User: The target is glutaredoxin arsenate reductase: MQPKTRVLFLCTGNSCRSQMAEGFARALRPHDIEAFSAGVVRHGLNPLAVRTMAEAGVDISGQASKTVEELPMQEFDVIVTLCGHANENCPYFPGKARRVHAGFDDPPALARDARTEEEALGHYRRVRDEIKAFVLGFPGASAGGGGTD

The starting design is a 94-residue minibinder: GDEEVERIVEKLLKLGGEFSAKEVFGEEWAYFDEWNIEELRKRIRLVERAYERASERLKESKDEKERRRLRFARLYLRAAREMLERKLEKLERQ

Predicted starting complex, target first:
């Protein structure tokens, strides 16, 4: 069996964006990515993230909101920060991992003043779909060789 | 009881940023992944009552900002019920 690329997805509360990324990586890249997520604090799994991921066919209701100290290992091949304003509010995770910043808008912040339920869900769905595309296009640590297109 | 339901609705109305389960429902909700069937059923009933309360307040409210927050509260609470029910179903299959 080929070793998987061990990827850590980080955001502040580990409640929405990093949970979506972990969910998509586990569902869509199970043969080449070993996915984890964490945050600075444990904010709890976001119910609208669960709802909108379920709409995309991915059940994340069994995933856990956790801090970096609660991770089962401390070495990763790639660390991806998902905070929308660069890495400034995301935890620093020490080590030799390749670091990727892929900032995404924060769905809860966008949704709080939505005029309708569909508008609120639209913010979650858009960011979900952007994260899905990111995960599908993720090259992994062993993707050598050069670019495509 | 009813006091906890009112607290949940008021928290949802006041939170302007990220809605964390811990901030809305209290510390123990951050540990949702560890709950057993009995706790899940208790929490589902609590969320249902909070949803009903937010719905009642929405019918009475005339302030557009409050109405927007109540609509979001209802959406959040419905999603929370669905999340808890999905976990419950998985445990009951075991």
């Amino acid at each position: 069996m080929q070793p998987k690329t061990r990827v850590l997805f980080l955001c502040t509360g580990n409640s929405c964006r990093s949970q979506m990324a972990e969910g998509f990586a586990r569902a869509l890249r199970p043969h080449d990515i070993e996915a984890f997520s964490a945050g600075v604090v444990r904010h709890g799994l976001n119910p609208l993230a669960v709802r909108t991921m379920a709409e995309a066919g991915v059940d994340i209701s069994g995933q856990a909101s956790k801090t970096v100290e609660e991770l089962p290992m401390q070495e990763f091949d790639v660390i991806v920060t998902l905070c929308g304003h660069a890495n400034e509010n995301c935890p620093y995770f020490p080590g030799k991992a390749r670091r990727v910043h892929a900032g995404f808008d924060d769905p809860p912040a966008l949704a709080r003043d939505a005029r309708t339920e569909e508008e609120a869900l639209g913010h979650y769905r858009r960011v979900r779909d952007e994260i899905k595309a990111f995960v599908l296009g993720f090259p992994g640590a062993s993707a050598g060789g050069g670019g495509t297109d | 009881g009813d006091e906890e339901v009112e607290r949940i609705v008021e928290k949802l109305l006041k939170l302007g940023g990220e809605f964390s389960a811990k901030e809305v429902f209290g510390e123990e909700w951050a540990y949702f992944d560890e709950w057993n069937i009995e706790e899940l059923r208790k929490r589902i009933r609590l969320v249902e009552r909070a949803y009903e309360r937010a719905s009642e307040r929405l019918k009475e409210s005339k302030d557009e900002k409050e109405r927007r927050r109540l609509r979001f509260a209802r959406l959040y609470l419905r999603a929370a019920r669905e999340m808890l029910e999905r976990k419950l179903e998985k445990l009951e299959r075991q």

Where do they meet?

Expert: The binder's helix 5 lays F72, L75, Y76, A79, A80 and M83 across a nonpolar patch centred on target P47 and L48. Around it, binder D33, E82 and K90 form salt bridges with target R42, R51 and D59, respectively. Every structure here is computed, as is every verdict on whether binding rises, falls or holds; nothing is measured.

User: Describe how the A79R variant binds compared with the starting design.

Expert: It is predicted to bind far more weakly. Binder A79, in helix 5, nestles against target P47 and L48, and with arginine there the complex has no reliable modelled arrangement. A long, charged side chain probably cannot fit where a methyl group meets this nonpolar surface.

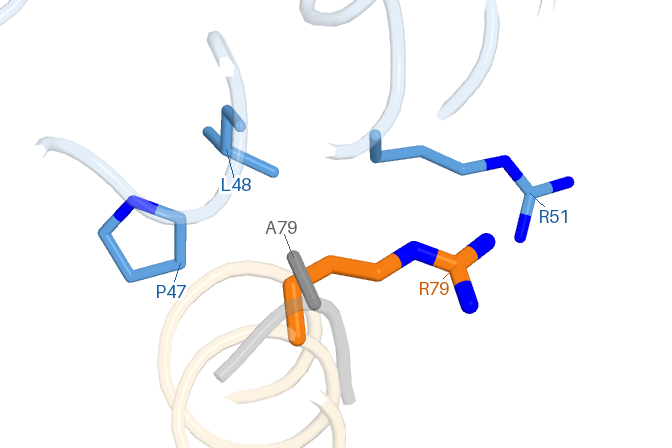
Binder swap A79R near target P47, L48 and R51, with the old side chain gray, the new one orange and target residues blue. The close-ups each come from a single predicted structure, whose polar contacts are dashed; some don't hold up in repeat predictions, and the text doesn't count them.

User: Judge R68T/A80V: does binding drop?

Expert: Yes, in the prediction it drops. In helix 5, T68 still touches target R115 without arginine's charge repulsion, and V80 touches target P47 as alanine does. However, binder S20 and A21 lose target H43, and binder R69 loses its salt bridge to target D113, while binder E34 gains one to target R42. The losses may outweigh the gain, but neither swap can be blamed alone.

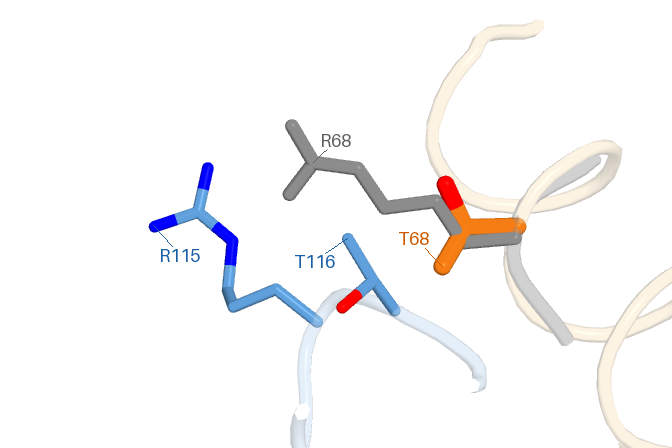
R68T beside target R115 and T116, with the old binder overlaid on the new pose.

User: Suppose A30E were present. Would this be a poorer binder?

Expert: Yes, a poorer one is predicted. Binder A30, in helix 3, touches target R42 and hydrogen-bonds to it through its backbone. Glutamate replaces that bond with a salt bridge, but binder Y31 and D33 lose their hold on R42. The new acid may simply compete with D33 for the same arginine.

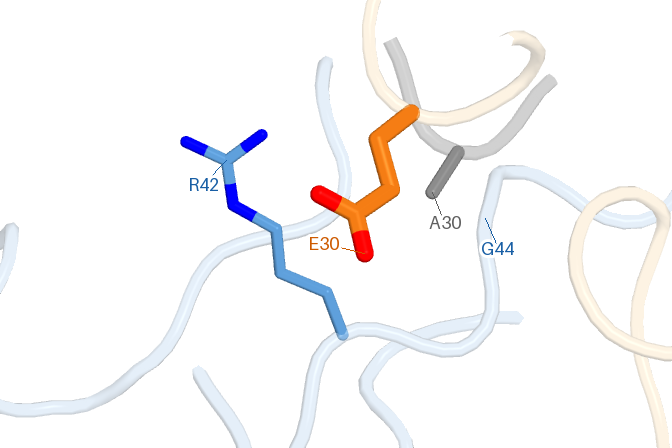
A30E beside target R42 and G44.

User: How does E82I compare with the running best?

Expert: Its predicted binding is much weaker. Binder E82, in helix 5, forms a salt bridge with target R51, whereas isoleucine finds no lasting partner. A nonpolar group seems ill suited beside that positive charge, though the missing bridge may not explain the whole drop.

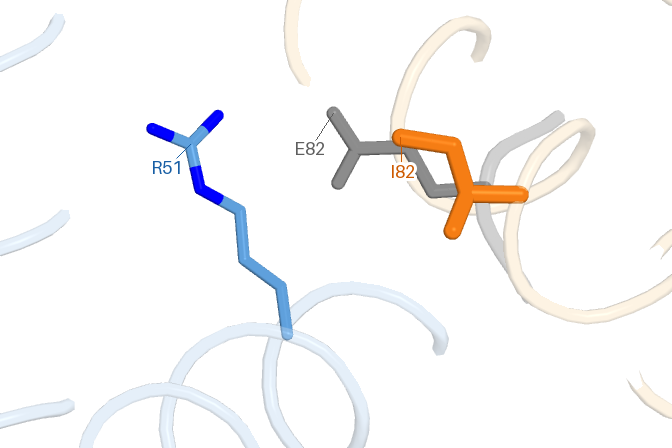
E82I beside target R51.

User: Does binding fall with G17W?

Expert: Yes, computed binding falls. Binder G17, in a loop, only grazes target P108 and R112. Tryptophan rests against R112, but the bridge from binder R69 to target D113 disappears. The loop may need glycine's flexibility or small size more than an added contact.

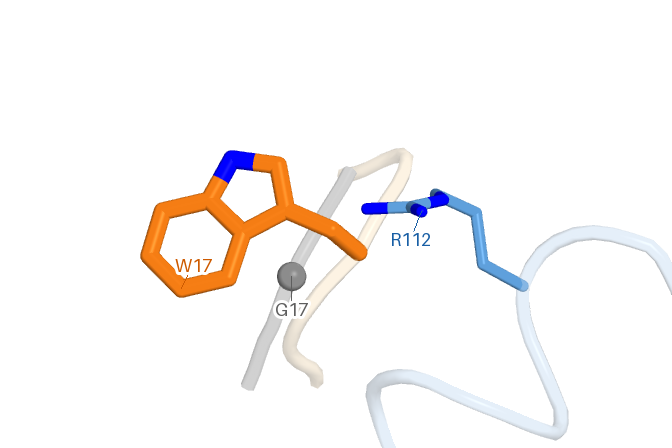
G17W beside target R112.

User: Would K87R make it a poorer binder?

Expert: No, it is predicted to be about as good. Binder K87, in helix 5, just brushes target S61, and arginine makes no persistent contact, although binder K90 gains a hydrogen bond to S61. Exchanging positive residues at this fringe seems to matter little, and the starting design remains the running best.

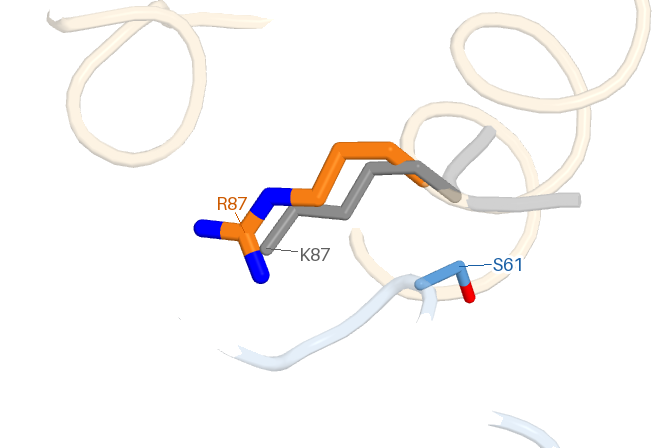
K87R near target S61.

User: Describe how the K90R variant binds.

Expert: It binds more tightly in the prediction and becomes the running best. At this helix 5 position, arginine keeps lysine's salt bridge to target D59, adds a hydrogen bond to target S61 and lies against target G62. Its broad guanidinium group may engage this loop better than lysine's single amino group.

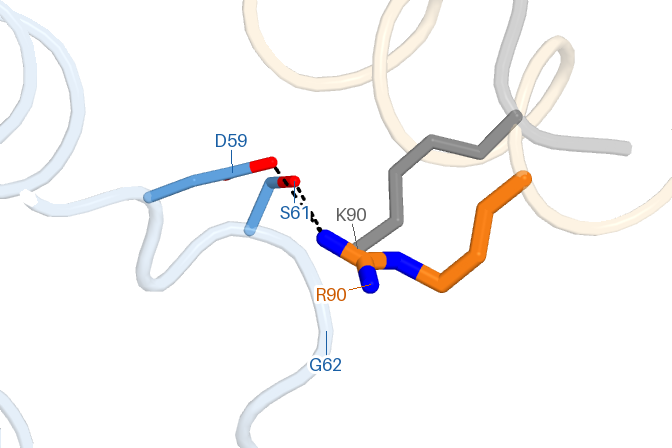
K90R with target D59, S61 and G62.

User: Judge R78F/R90K: does binding drop?

Expert: Yes, the predicted drop is large, and the binder shifts position. In the running best, binder R78 in helix 5 sits near the similarly charged target R51; F78 instead meets target F134, G137 and P139. Binder K90 leaves the D59 loop to pair with target D105, close to positive R126, and binder E18 and F32 lose contacts too. Since lysine at 90 is compatible with the original pose, the new aromatic ring is the likelier cause of the shift. R90 stays.

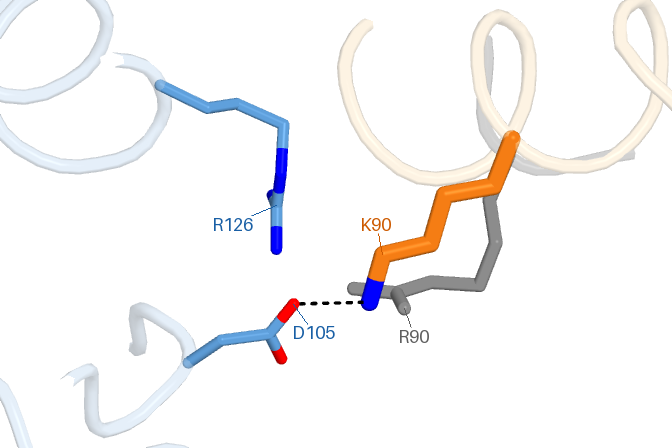
R90K near target D105 and R126, with the old binder overlaid on the new pose.

User: Suppose E18D/A21P were present. Would binding suffer?

Expert: No, it is predicted to improve, and both swaps join the running best. Binder E18, in a loop, touches target P108 and A109 and bridges to R112, while the shorter D18 only skims P108. In helix 2, A21 makes glancing contact with target H43 and L45, whereas P21 settles against G44 and N46. Proline may offer that loop a rigid surface, but the credit cannot be divided between the swaps.

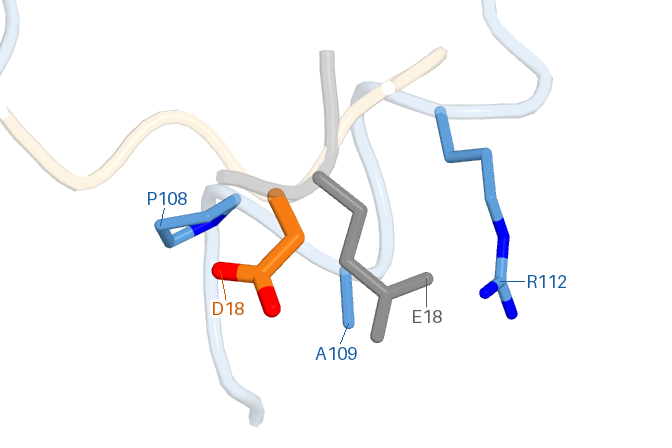
E18D near target P108, A109 and R112.

User: How does L75D/A79G compare with the running best?

Expert: It is predicted to bind far more weakly, with no trustworthy placement on the target. In helix 5, binder L75 covers target L48, E117 and L121, and A79 meets P47, L48 and R51. Aspartate would put a negative charge among leucines and near a glutamate, while glycine removes a methyl group and tends to loosen helices. Either or both could be responsible.

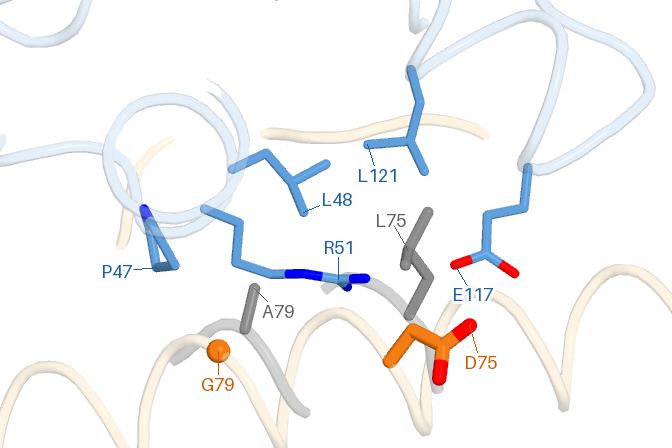
L75D/A79G with target P47, L48, R51, E117 and L121.

User: Does binding fall with F72L?

Expert: No, computed binding climbs, and L72 is carried forward. Binder F72, in helix 5, contacts target L48 and A120; leucine touches A114 instead. Meanwhile binder G16 gains a backbone-to-backbone hydrogen bond with target D113, and binder R69 gains a salt bridge to it. Removing the bulky ring may let that target loop settle closer.

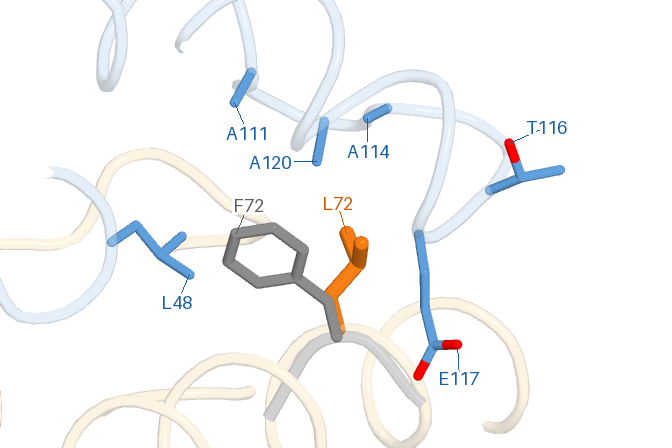
F72L among target L48, A111, A114, T116, E117 and A120.

User: Would F32Q/L72G make it a poorer binder?

Expert: No, it is predicted to do about as well, so the running best stands. In helix 3, Q32 keeps phenylalanine's contact with target L45 and adds a hydrogen bond to its backbone, while G72 gives up target A114. Binder K87 gains a bond to the backbone of target S61, and binder E34 loses its bridge to target R42. The swaps could offset each other, or shedding the ring at 72 may matter more than leucine's own contact.

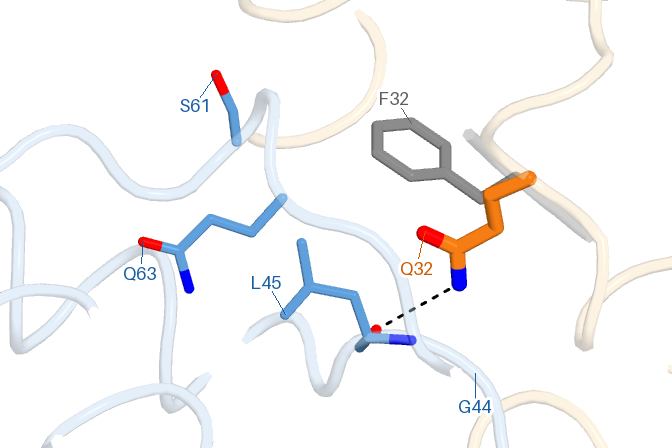
F32Q near target G44, L45, S61 and Q63.

User: Describe how the F32L variant binds.

Expert: Predicted binding is much like that of the running best, which keeps F32. Leucine hardly reaches target L45, but binder P21 now touches it, and binder F19 and S20 pick up target N46 and H43. Binder A30 loses its hydrogen bond to target R42, and binder E82 its bridge to target R51. An aromatic ring at 32 appears optional, and that bridge can evidently lapse at little cost while glutamate remains.

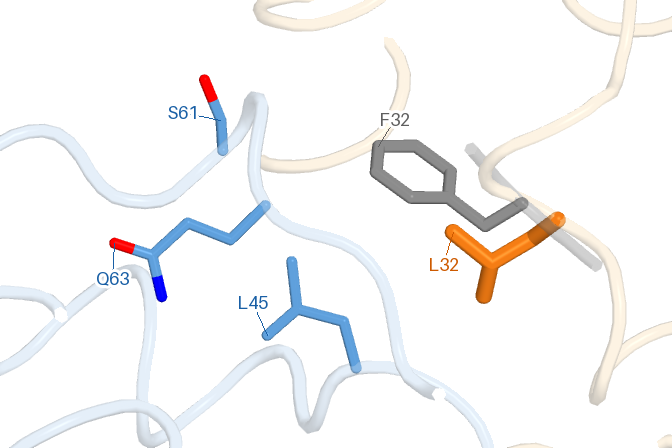
F32L near target L45, S61 and Q63.

User: Judge W29N: does binding drop?

Expert: No, it holds steady in the prediction, and the swap is not kept. Binder W29, in helix 3, only brushes target G44, and asparagine has no regular partner. Binder A30 and D33 lose target R42, but binder Y31 bonds to its backbone and touches G44, while binder K87 bonds to the backbone of target S61. This edge seems able to trade contacts.

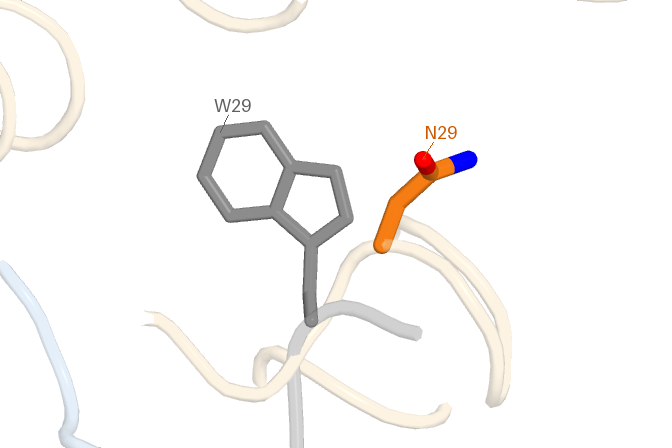
W29N, with no target residue near enough to be drawn.

User: Suppose F32I/R90L were present. Would this be a poorer binder?

Expert: No, it is predicted to be about as good, and neither swap is adopted. Binder I32 lets go of target L45, and L90 gives up target D59 and G62, only grazing S61. Binder E34 and E82 lose their salt bridges, while K87 bonds to the backbone of target S61. The contacts do not explain why so many losses cost so little, but R90's bridge looks dispensable here.

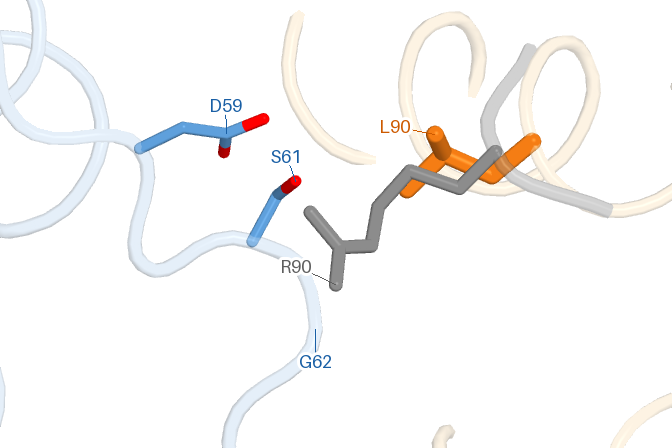
R90L near target D59, S61 and G62.

User: Which design comes out best overall?

Expert: The one carrying E18D/A21P/F72L/K90R: GDEEVERIVEKLLKLGGDFSPKEVFGEEWAYFDEWNIEELRKRIRLVERAYERASERLKESKDEKERRRLRLARLYLRAAREMLERKLERLERQ

It is predicted to bind far better than the start, with a confidently modelled interface in which binder D18 also reaches target R112 for a salt bridge.

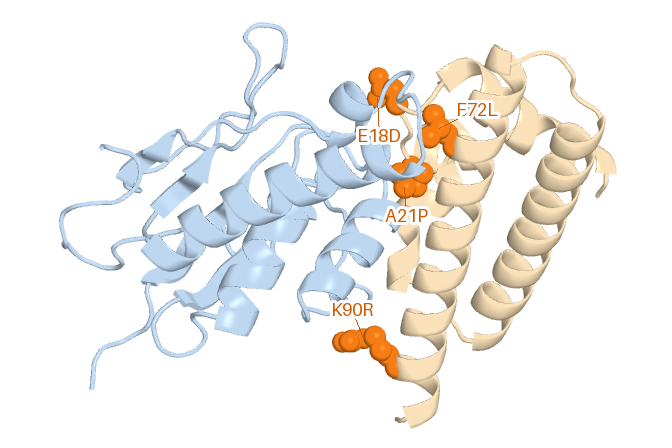
The final complex, with the target pale blue, the binder pale orange and side chains that differ from the start as orange spheres.

User: What does this target want from a binder?

Expert: The predictions favor a closely fitted, largely nonpolar helix face over target P47 and L48, supplied by binder L75, Y76, A79, A80 and M83. They prefer alanine to arginine at 79, glutamate to isoleucine at 82 opposite target R51, and leucine to phenylalanine at 72. At the edges they favor D18 together with P21, and arginine over lysine at 90, although leucine there is tolerated alongside I32. Positions 29, 32 and 87 accept the alternatives tried.

They disfavor charged residues in the nonpolar centre, tryptophan at 17, an extra acid at 30, the R68T/A80V pair and probably phenylalanine at 78. A new contact is no guarantee of better predicted binding, so check what each swap costs the rest of the interface.